# Reading a nanobody interface on 3-hydroxyacyl-ACP dehydratase

The target, 3-hydroxyacyl-ACP dehydratase from Desulfuromonadales: MNRMRKAIIASAVGPVELAEGSGKQSFSFDETFLGFAGHFPGYPILPGVLQNLLAQVVSEQVISDPVEFRAIQRAKFSRQLRPGDQIEVEVICRDKEGALYCATKMRVGSEEASSFTLILEKKATT

The starting nanobody: EVQLVESGGGVVQPGGSLRLSCAASGSIDRIGTMAWYRQAPGKQRELVALIYYQGVTMSADSVKGRFTISRVNAKDTVYLQMNSLRPEDTALYYCYMFVLRRGSSEKYWGQGTLVTVSS

Predicted structure:
Amino acid sequence: MNRMRKAIIASAVGPVELAEGSGKQSFSFDETFLGFAGHFPGYPILPGVLQNLLAQVVSEQVISDPVEFRAIQRAKFSRQLRPGDQIEVEVICRDKEGALYCATKMRVGSEEASSFTLILEKKATT
Amino acid sequence: EVQLVESGGGVVQPGGSLRLSCAASGSIDRIGTMAWYRQAPGKQRELVALIYYQGVTMSADSVKGRFTISRVNAKDTVYLQMNSLRPEDTALYYCYMFVLRRGSSEKYWGQGTLVTVSS
């Protein structure tokens, strides 16, 4: 996880654009990105689990506290994300009954590639 | 525009060492990935080692334990330290950088530096 998170952070095109309870950040990967390893030979595609991790990386910047991943809800994957795509990740985070619900949309240009909701919990700081 | 300039290639005996360097010049906002590739005569170009800006590295199995990729903080320079060189390491070595840009990121290649390992 730590190596993958660092590779994702290194692939951010610029800083996160923050608003109240939300954030937007773009990422770009070439064929050398370690998240493509074995998925698939000759035709790299960003796995759904790594799309979730991209969203968590953006959400953590919105929340400003350490968080733990708990679950994914309502996942929809409508377009493959490939090397060379500039992927815009937008998250809208809400506190709900002690959990953080981060609704996520990922786009390439105007085309939605995926959507899902991350459920995160704040970690105890001590 | 971005230009990559390699240096450090040459002729060395088996078991010897070389250090390749690659410096980027031109208009660079962010570099995501820096890497070294090589191409031997009659073979396809292959990845040798890569480094992400955050310091994560990977190397091809054929060079693990012998080659180390590194970068200088705050500079757009990448190095490949090659130890315990073998004749099969003889190749043209290319520097590669993936430059992150708003709109469309770009790949840049150096012209190559020749490494010859022979007695």
């Amino acid at each position: 996880m730590n190596r993958m998170r660092k590779a994702i952070i290194a692939s951010a095109v610029g800083p996160v654009e923050l608003a109240e309870g939300s954030g937007k950040q773009s990422f770009s990967f070439d064929e050398t990105f370690l998240g493509f390893a074995g998925h698939f030979p000759g035709y790299p595609i960003l796995p759904g689990v790594l799309q979730n991790l991209l969203a968590q990386v953006v959400s953590e910047q919105v929340i400003s506290d350490p968080v733990e991943f708990r679950a994914i809800q309502r996942a929809k994957f409508s377009r493959q994300l490939r090397p060379g795509d500039q992927i815009e990740v937008e998250v809208i985070c809400r506190d709900k009954e002690g959990a953080l619900y981060c609704a996520t949309k990922m786009r390439v240009g105007s085309e939605e590639a995926s959507s899902f909701t991350l459920i995160l919990e704040k970690k105890a700081t001590t | 525009e971005v230009q990559l300039v390699e240096s450090g290639g040459g002729v060395v005996q088996p078991g010897g060492s070389l250090r390749l360097s690659c410096a980027a010049s031109g208009s660079i906002d962010r570099i995501g990935t820096m890497a070294w590739y090589r191409q031997a005569p009659g073979k396809q170009r292959e990845l040798v080692a890569l480094i992400y800006y955050q310091g994560v590295t990977m190397s091809a199995d054929s060079v693990k334990g012998r080659f180390t990729i590194s970068r200088v903080n705050a500079k757009d320079t990448v190095y490949l330290q090659m130890n315990s060189l073998r004749p099969e390491d003889t190749a043209l070595y290319y520097c590669y950088m993936f430059v992150l840009r708003r709109g469309s990121s770009e790949k840049y290649w150096g012209q190559g530096t020749l490494v010859t390992v022979s007695s």

The site combines a helical stretch, including target Arg3, Lys6, Ala7 and Ala10, with a loop running from Ser28 to Phe33 and nearby Glu17 and Gln86. The binder's CDR2 lies along the helix, while its CDR3 reaches the loop and those neighbors. Numbering is sequential along each chain, not by an antibody scheme.

All structures and binding outcomes here come from computation, not experiment. Each candidate modifies the incumbent, the best design so far, and is compared with it. Substitutions are always in the binder.

## Candidate 1

Problem: What does Phe98 to Trp do in CDR3?

Solution: It is computed to be strongly unfavorable. Phe98 rests against target Ser28, Phe29 and Asp30, whereas the Trp variant cannot be placed reliably. The double ring may be too bulky for this loop.

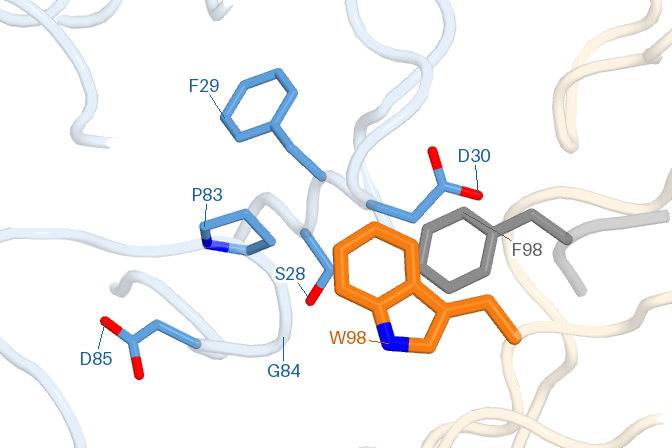
Phe98 to Trp near target Ser28, Phe29 and Asp30, with the old side chain gray, the new one orange and target residues blue. The close-ups each come from a single predicted structure, whose polar contacts are dashed; the discussion ignores those that don't recur across predictions.

## Candidate 2

Problem: How do Arg101 to Ala and Arg102 to Ala fare together in CDR3?

Solution: The pair underperforms in silico. Arg101 hydrogen-bonds through its backbone to target Gln86, while Arg102 contacts target Val13 and forms a salt bridge with Glu17. The variant's placement is uncertain. Losing that bridge is a plausible cause, but neither substitution is tested alone.

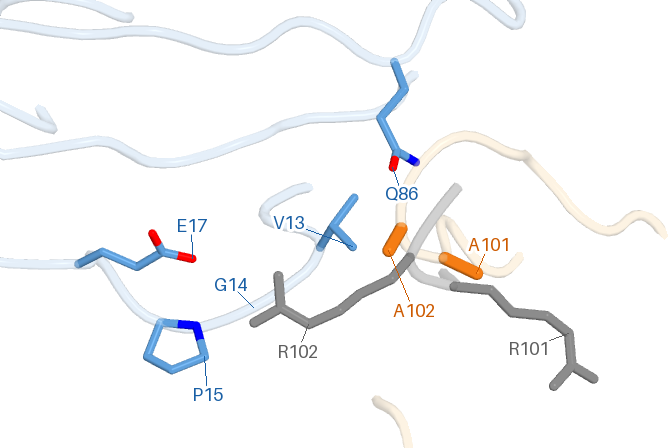
Arg101 to Ala and Arg102 to Ala, overlaid on the earlier pose near target Val13, Glu17 and Gln86.

## Candidate 3

Problem: What follows from Tyr52 to Phe in CDR2 with Gly103 to Tyr in CDR3?

Solution: They are predicted to destabilize the complex greatly. Tyr52 lies against target Ala7, Ala10 and Leu34 and hydrogen-bonds to the backbones of Thr32 and Leu34. The Gly103 backbone bonds to target Gln86. No dependable pose emerges, and either the missing hydroxyl or a crowded CDR3 could be responsible.

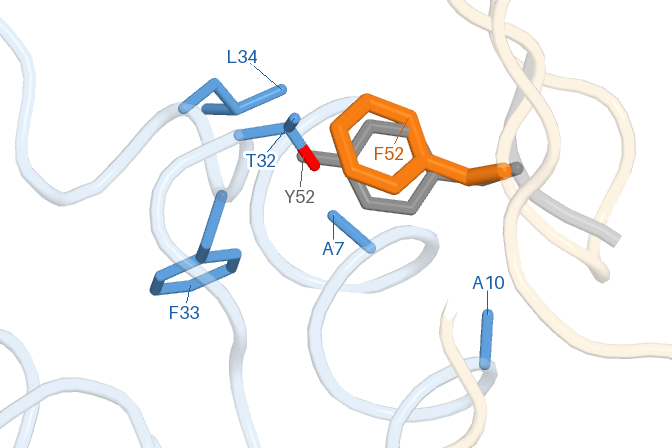
Tyr52 to Phe, overlaid on the earlier pose near target Ala7, Ala10, Thr32 and Leu34.

## Candidate 4

Problem: What happens with Gln54 to Asn in CDR2?

Solution: This candidate outperforms in silico and becomes the incumbent. Gln54 leans on target Lys6 and Ile9. Asn, one carbon shorter, keeps the Lys6 contact and adds a hydrogen bond to its backbone, suggesting a better reach for the amide. Elsewhere, binder Leu100 gains contact with target Ser28, and Tyr52 loses its bond to target Thr32.

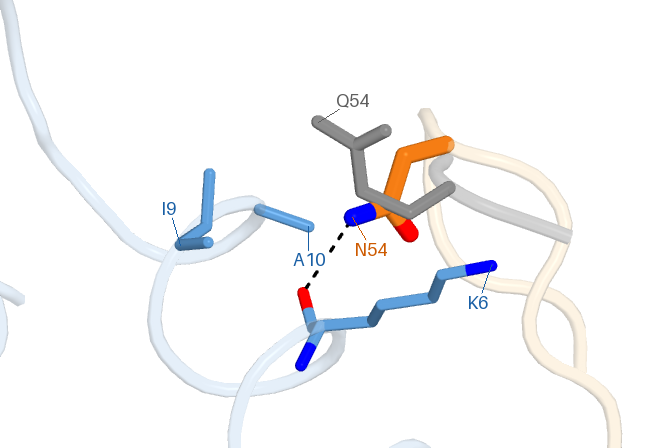
Gln54 to Asn beside target Lys6, Ile9 and Ala10.

## Candidate 5

Problem: How does Ser104 to Asp affect CDR3?

Solution: The substitution is computed to be highly unfavorable. Ser104 only grazes target Gln86, and the variant has no trustworthy placement. So faint a contact does not explain the loss, though the new charge might disturb the loop.

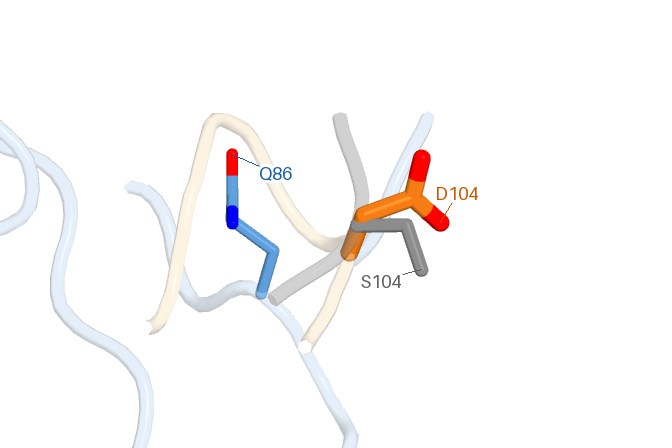
Ser104 to Asp, overlaid on the earlier pose near target Gln86.

## Candidate 6

Problem: What comes of Tyr53 to Trp with Val56 to Tyr, both in CDR2?

Solution: In silico, the pair underperforms by a wide margin. Tyr53 brushes target Ala10, and Val56 nestles against target Arg3 and Lys6. The variant's pose is unresolved. Either larger side chain could crowd the helix.

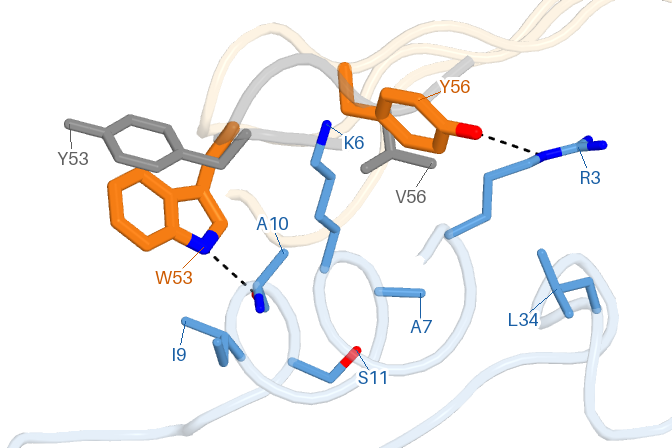
Tyr53 to Trp and Val56 to Tyr near target Arg3, Lys6 and Ala10.

## Candidate 7

Problem: What about Val56 to Ile alone?

Solution: It is predicted to destabilize the complex severely. Valine's fit against target Arg3 and Lys6 gives way to an uncertain pose. Isoleucine is also hydrophobic and branched, with just one more carbon, so this position appears sensitive to exact shape.

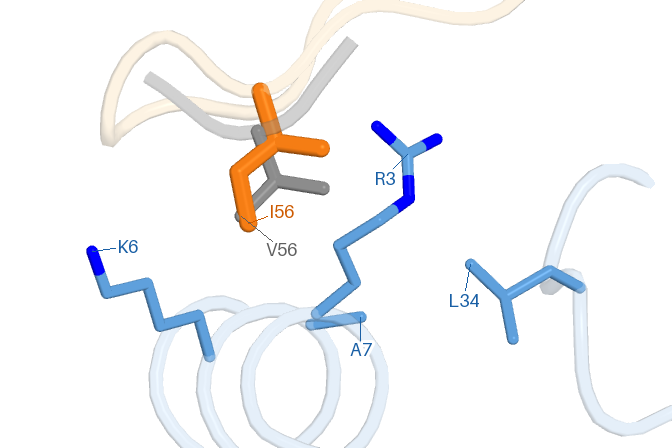
Val56 to Ile near target Arg3, Lys6 and Ala7.

## Candidate 8

Problem: How does Val56 to Asp compare?

Solution: This is computed to be very unfavorable. An acid could in principle pair with target Arg3 or Lys6, but no reliable pose forms. Valine probably suits the nonpolar stems of those residues, implying a need for both the right shape and a hydrophobic surface.

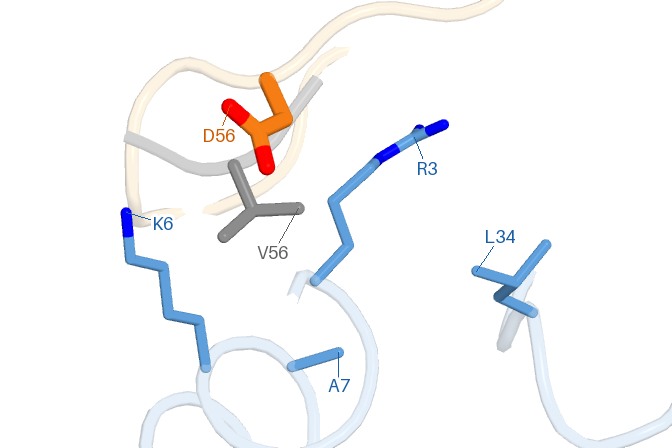
Val56 to Asp near target Arg3, Lys6 and Ala7.

## Candidate 9

Problem: What results from Gly103 to Pro with Ser105 to Ala in CDR3?

Solution: The candidate heavily underperforms in silico. The Gly103 backbone hydrogen-bonds to target Gln86, and Ser105 to target Ser28. The variant cannot be positioned with confidence. Proline restricts the backbone and lacks an amide hydrogen, while alanine lacks a hydroxyl, so either could contribute.

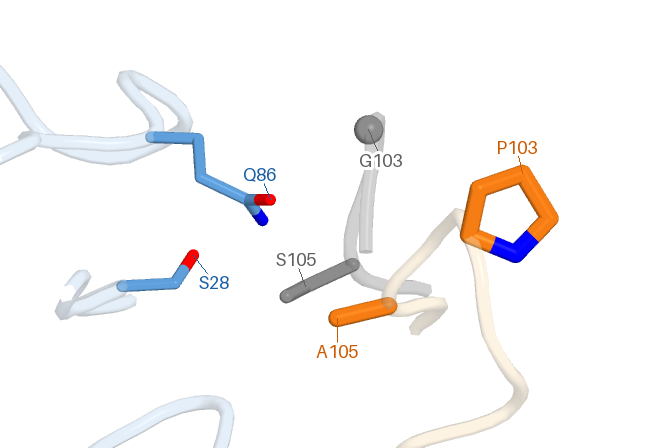
Gly103 to Pro and Ser105 to Ala, overlaid on the earlier pose near target Ser28 and Gln86.

## Candidate 10

Problem: What is the effect of Tyr52 to Ile in CDR2?

Solution: It is computed to be unfavorable. Tyr52 covers target Ala7, Ala10 and Leu34 and bonds to the Leu34 backbone. With Ile, the binder adopts a different pose, in which this residue meets target Phe40 and Ile45. Tyrosine may therefore help hold the original orientation.

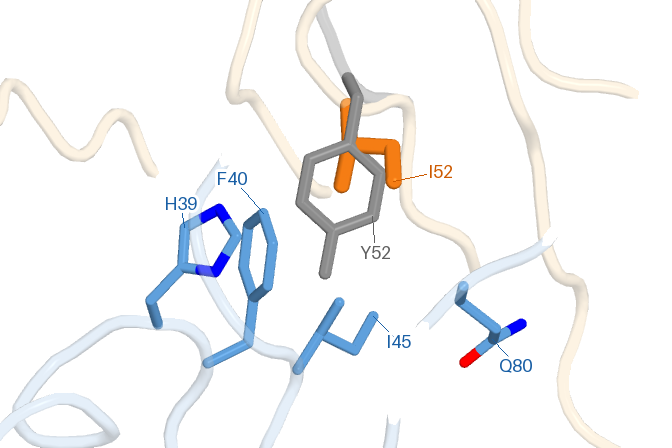
Tyr52 to Ile, with the two binders superimposed, near target Phe40 and Ile45.

## Candidate 11

Problem: And Tyr52 to Met?

Solution: A large destabilization of the complex is predicted. No credible pose replaces tyrosine's contacts with target Ala7, Ala10 and Leu34. Methionine, like isoleucine, has neither ring nor hydroxyl, which suggests that hydrophobicity alone is insufficient here.

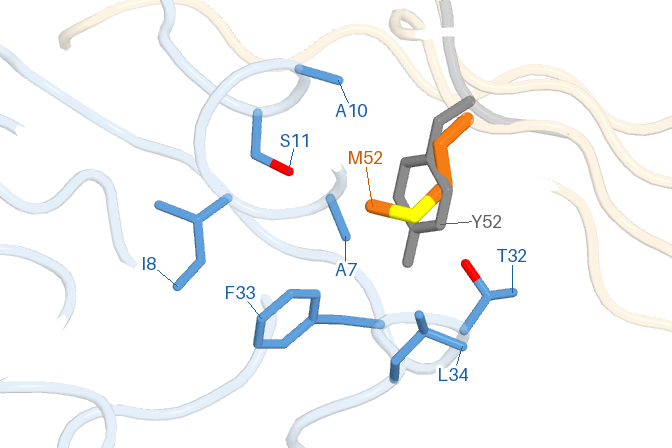
Tyr52 to Met, overlaid on the earlier pose near target Ala7, Ala10 and Leu34.

## Candidate 12

Problem: What do Leu50 to Asn in CDR2 and Tyr96 to Asn in CDR3 do together?

Solution: They underperform badly in silico. Leu50 touches target Thr32, while Tyr96 both rests on and hydrogen-bonds to target Asp30. The variant's pose is doubtful. Small polar amides may leave this loop poorly covered, though the two effects cannot be separated.

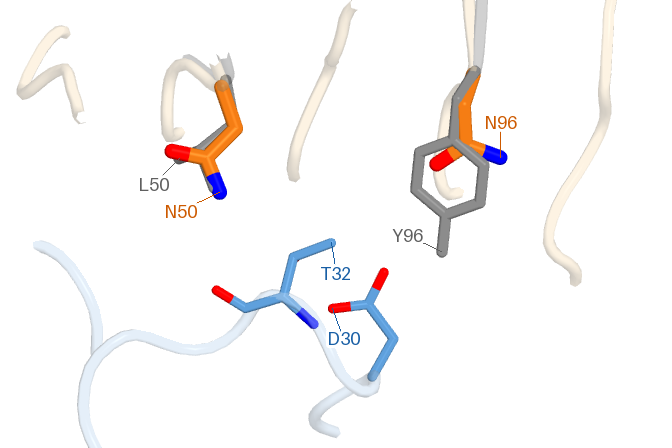
Leu50 to Asn and Tyr96 to Asn, overlaid on the earlier pose near target Asp30 and Thr32.

## Candidate 13

Problem: How does Thr57 to Trp fare in CDR2?

Solution: It is predicted to stabilize the complex and is carried forward. Both Thr and Trp hydrogen-bond to target Arg3 through their own backbone, an interaction that needs no particular side chain. The contacts do not explain the gain.

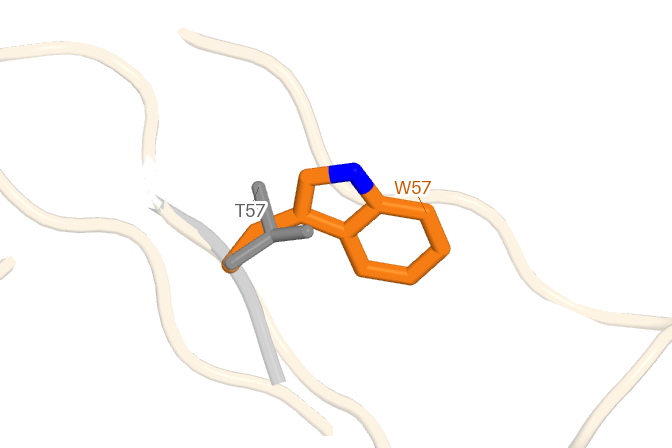
Thr57 to Trp, with no target residue close enough to be drawn.

## Candidate 14

Problem: What happens when Val56 to Gly in CDR2 accompanies Phe98 to Trp in CDR3?

Solution: The combination is computed to be strongly unfavorable, and its placement is unreliable. Glycine removes the side chain facing target Arg3 and Lys6, and Trp replaces the ring against target Ser28, Phe29 and Asp30. Trp98 alone already fared poorly, so glycine's share is unknown.

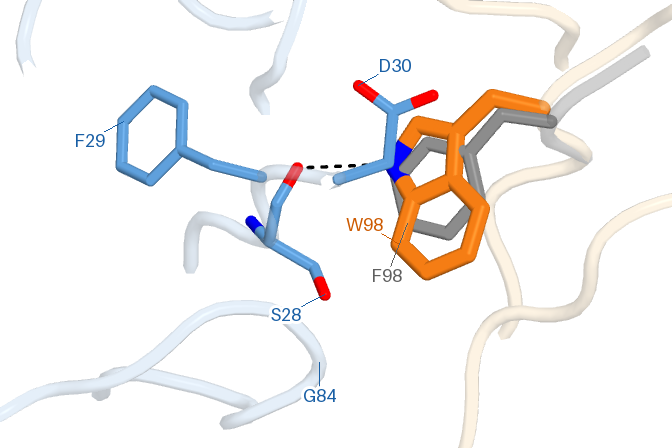
Phe98 to Trp near target Ser28, Phe29 and Asp30.

## Candidate 15

Problem: What does Arg30 to Tyr do in CDR1?

Solution: It performs about equally in silico, so the incumbent stays. Arg30 hydrogen-bonds to the backbone of target Ala12. Tyr instead bonds to the backbone of target Ala10 and lies against that residue, apparently an even trade.

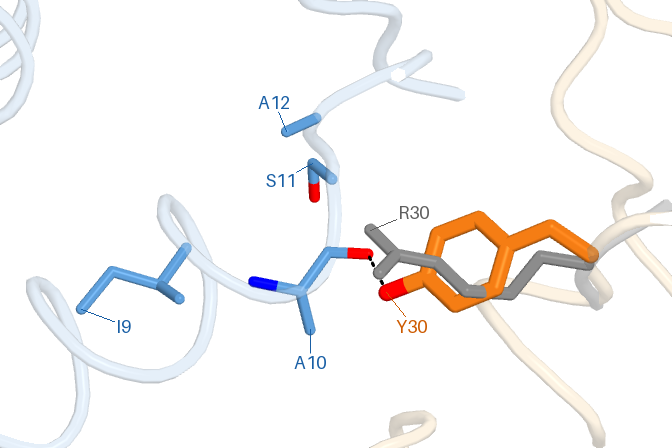
Arg30 to Tyr near target Ala10 and Ala12.

## Candidate 16

Problem: What follows from Thr33 to Val in CDR1 with Phe98 to Tyr in CDR3?

Solution: The pair is computed to be favorable, and both substitutions are kept. Val33, like Thr33, only skims target Asp30 and Thr32. Tyr98 retains the ring's contacts with target Ser28, Phe29 and Asp30 and adds a hydrogen bond to Ser28. Meanwhile, binder Ser105 loses its bond to Ser28, and Tyr52 loses both its bond and its contact with target Leu34. The new hydroxyl may help, but neither substitution is isolated.

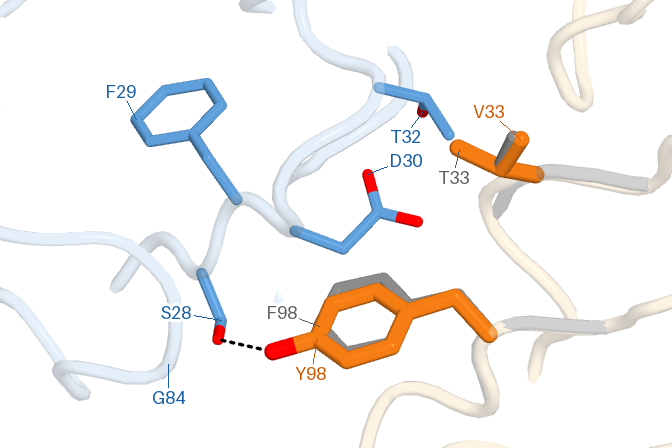
Thr33 to Val and Phe98 to Tyr near target Ser28, Phe29, Asp30 and Thr32.

## What this target wants from a binder

The best design is candidate 16: EVQLVESGGGVVQPGGSLRLSCAASGSIDRIGVMAWYRQAPGKQRELVALIYYNGVWMSADSVKGRFTISRVNAKDTVYLQMNSLRPEDTALYYCYMYVLRRGSSEKYWGQGTLVTVSS

It carries Thr33 to Val, Gln54 to Asn, Thr57 to Trp and Phe98 to Tyr. It far outperforms the starting nanobody in silico, with a confidently modelled interface.

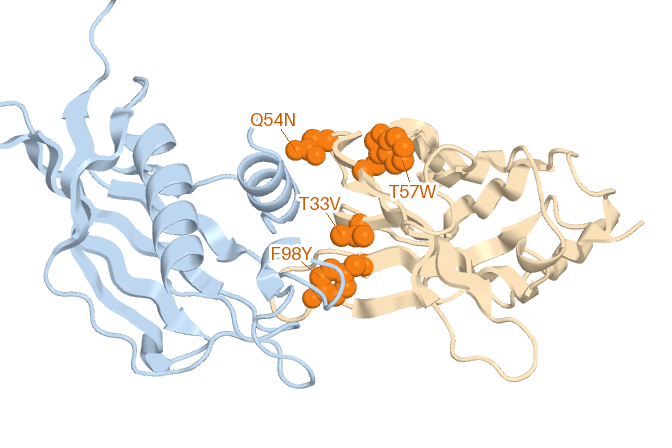
The whole final complex, with the target pale blue, the binder pale orange and side chains that differ from the start as orange spheres.

Along the target helix, the predictions favor binder Tyr52 over Ala7 and Ala10, a short amide at 54 bonding to the Lys6 backbone, and compact Val56 against Arg3 and Lys6. They also favor Trp57, for reasons that remain unclear.

At the target loop, they favor single aromatic rings with hydroxyls: binder Tyr96 bonds to Asp30 and Tyr98 to Ser28, while Leu50 covers Thr32. Binder Arg102 and Lys107 supply positive charges for target Glu17 and Glu31, and Ser105 and the Arg101 backbone bond to target Gln86. Binder position 30 accepts either Arg or Tyr.

The predictions argue against Trp at 98, Ile or Met at 52, Ile or Asp at 56, and Asp at 104. They also discourage replacing Gly103, the two CDR3 arginines, or Leu50 and Tyr96, although that evidence comes only from paired substitutions.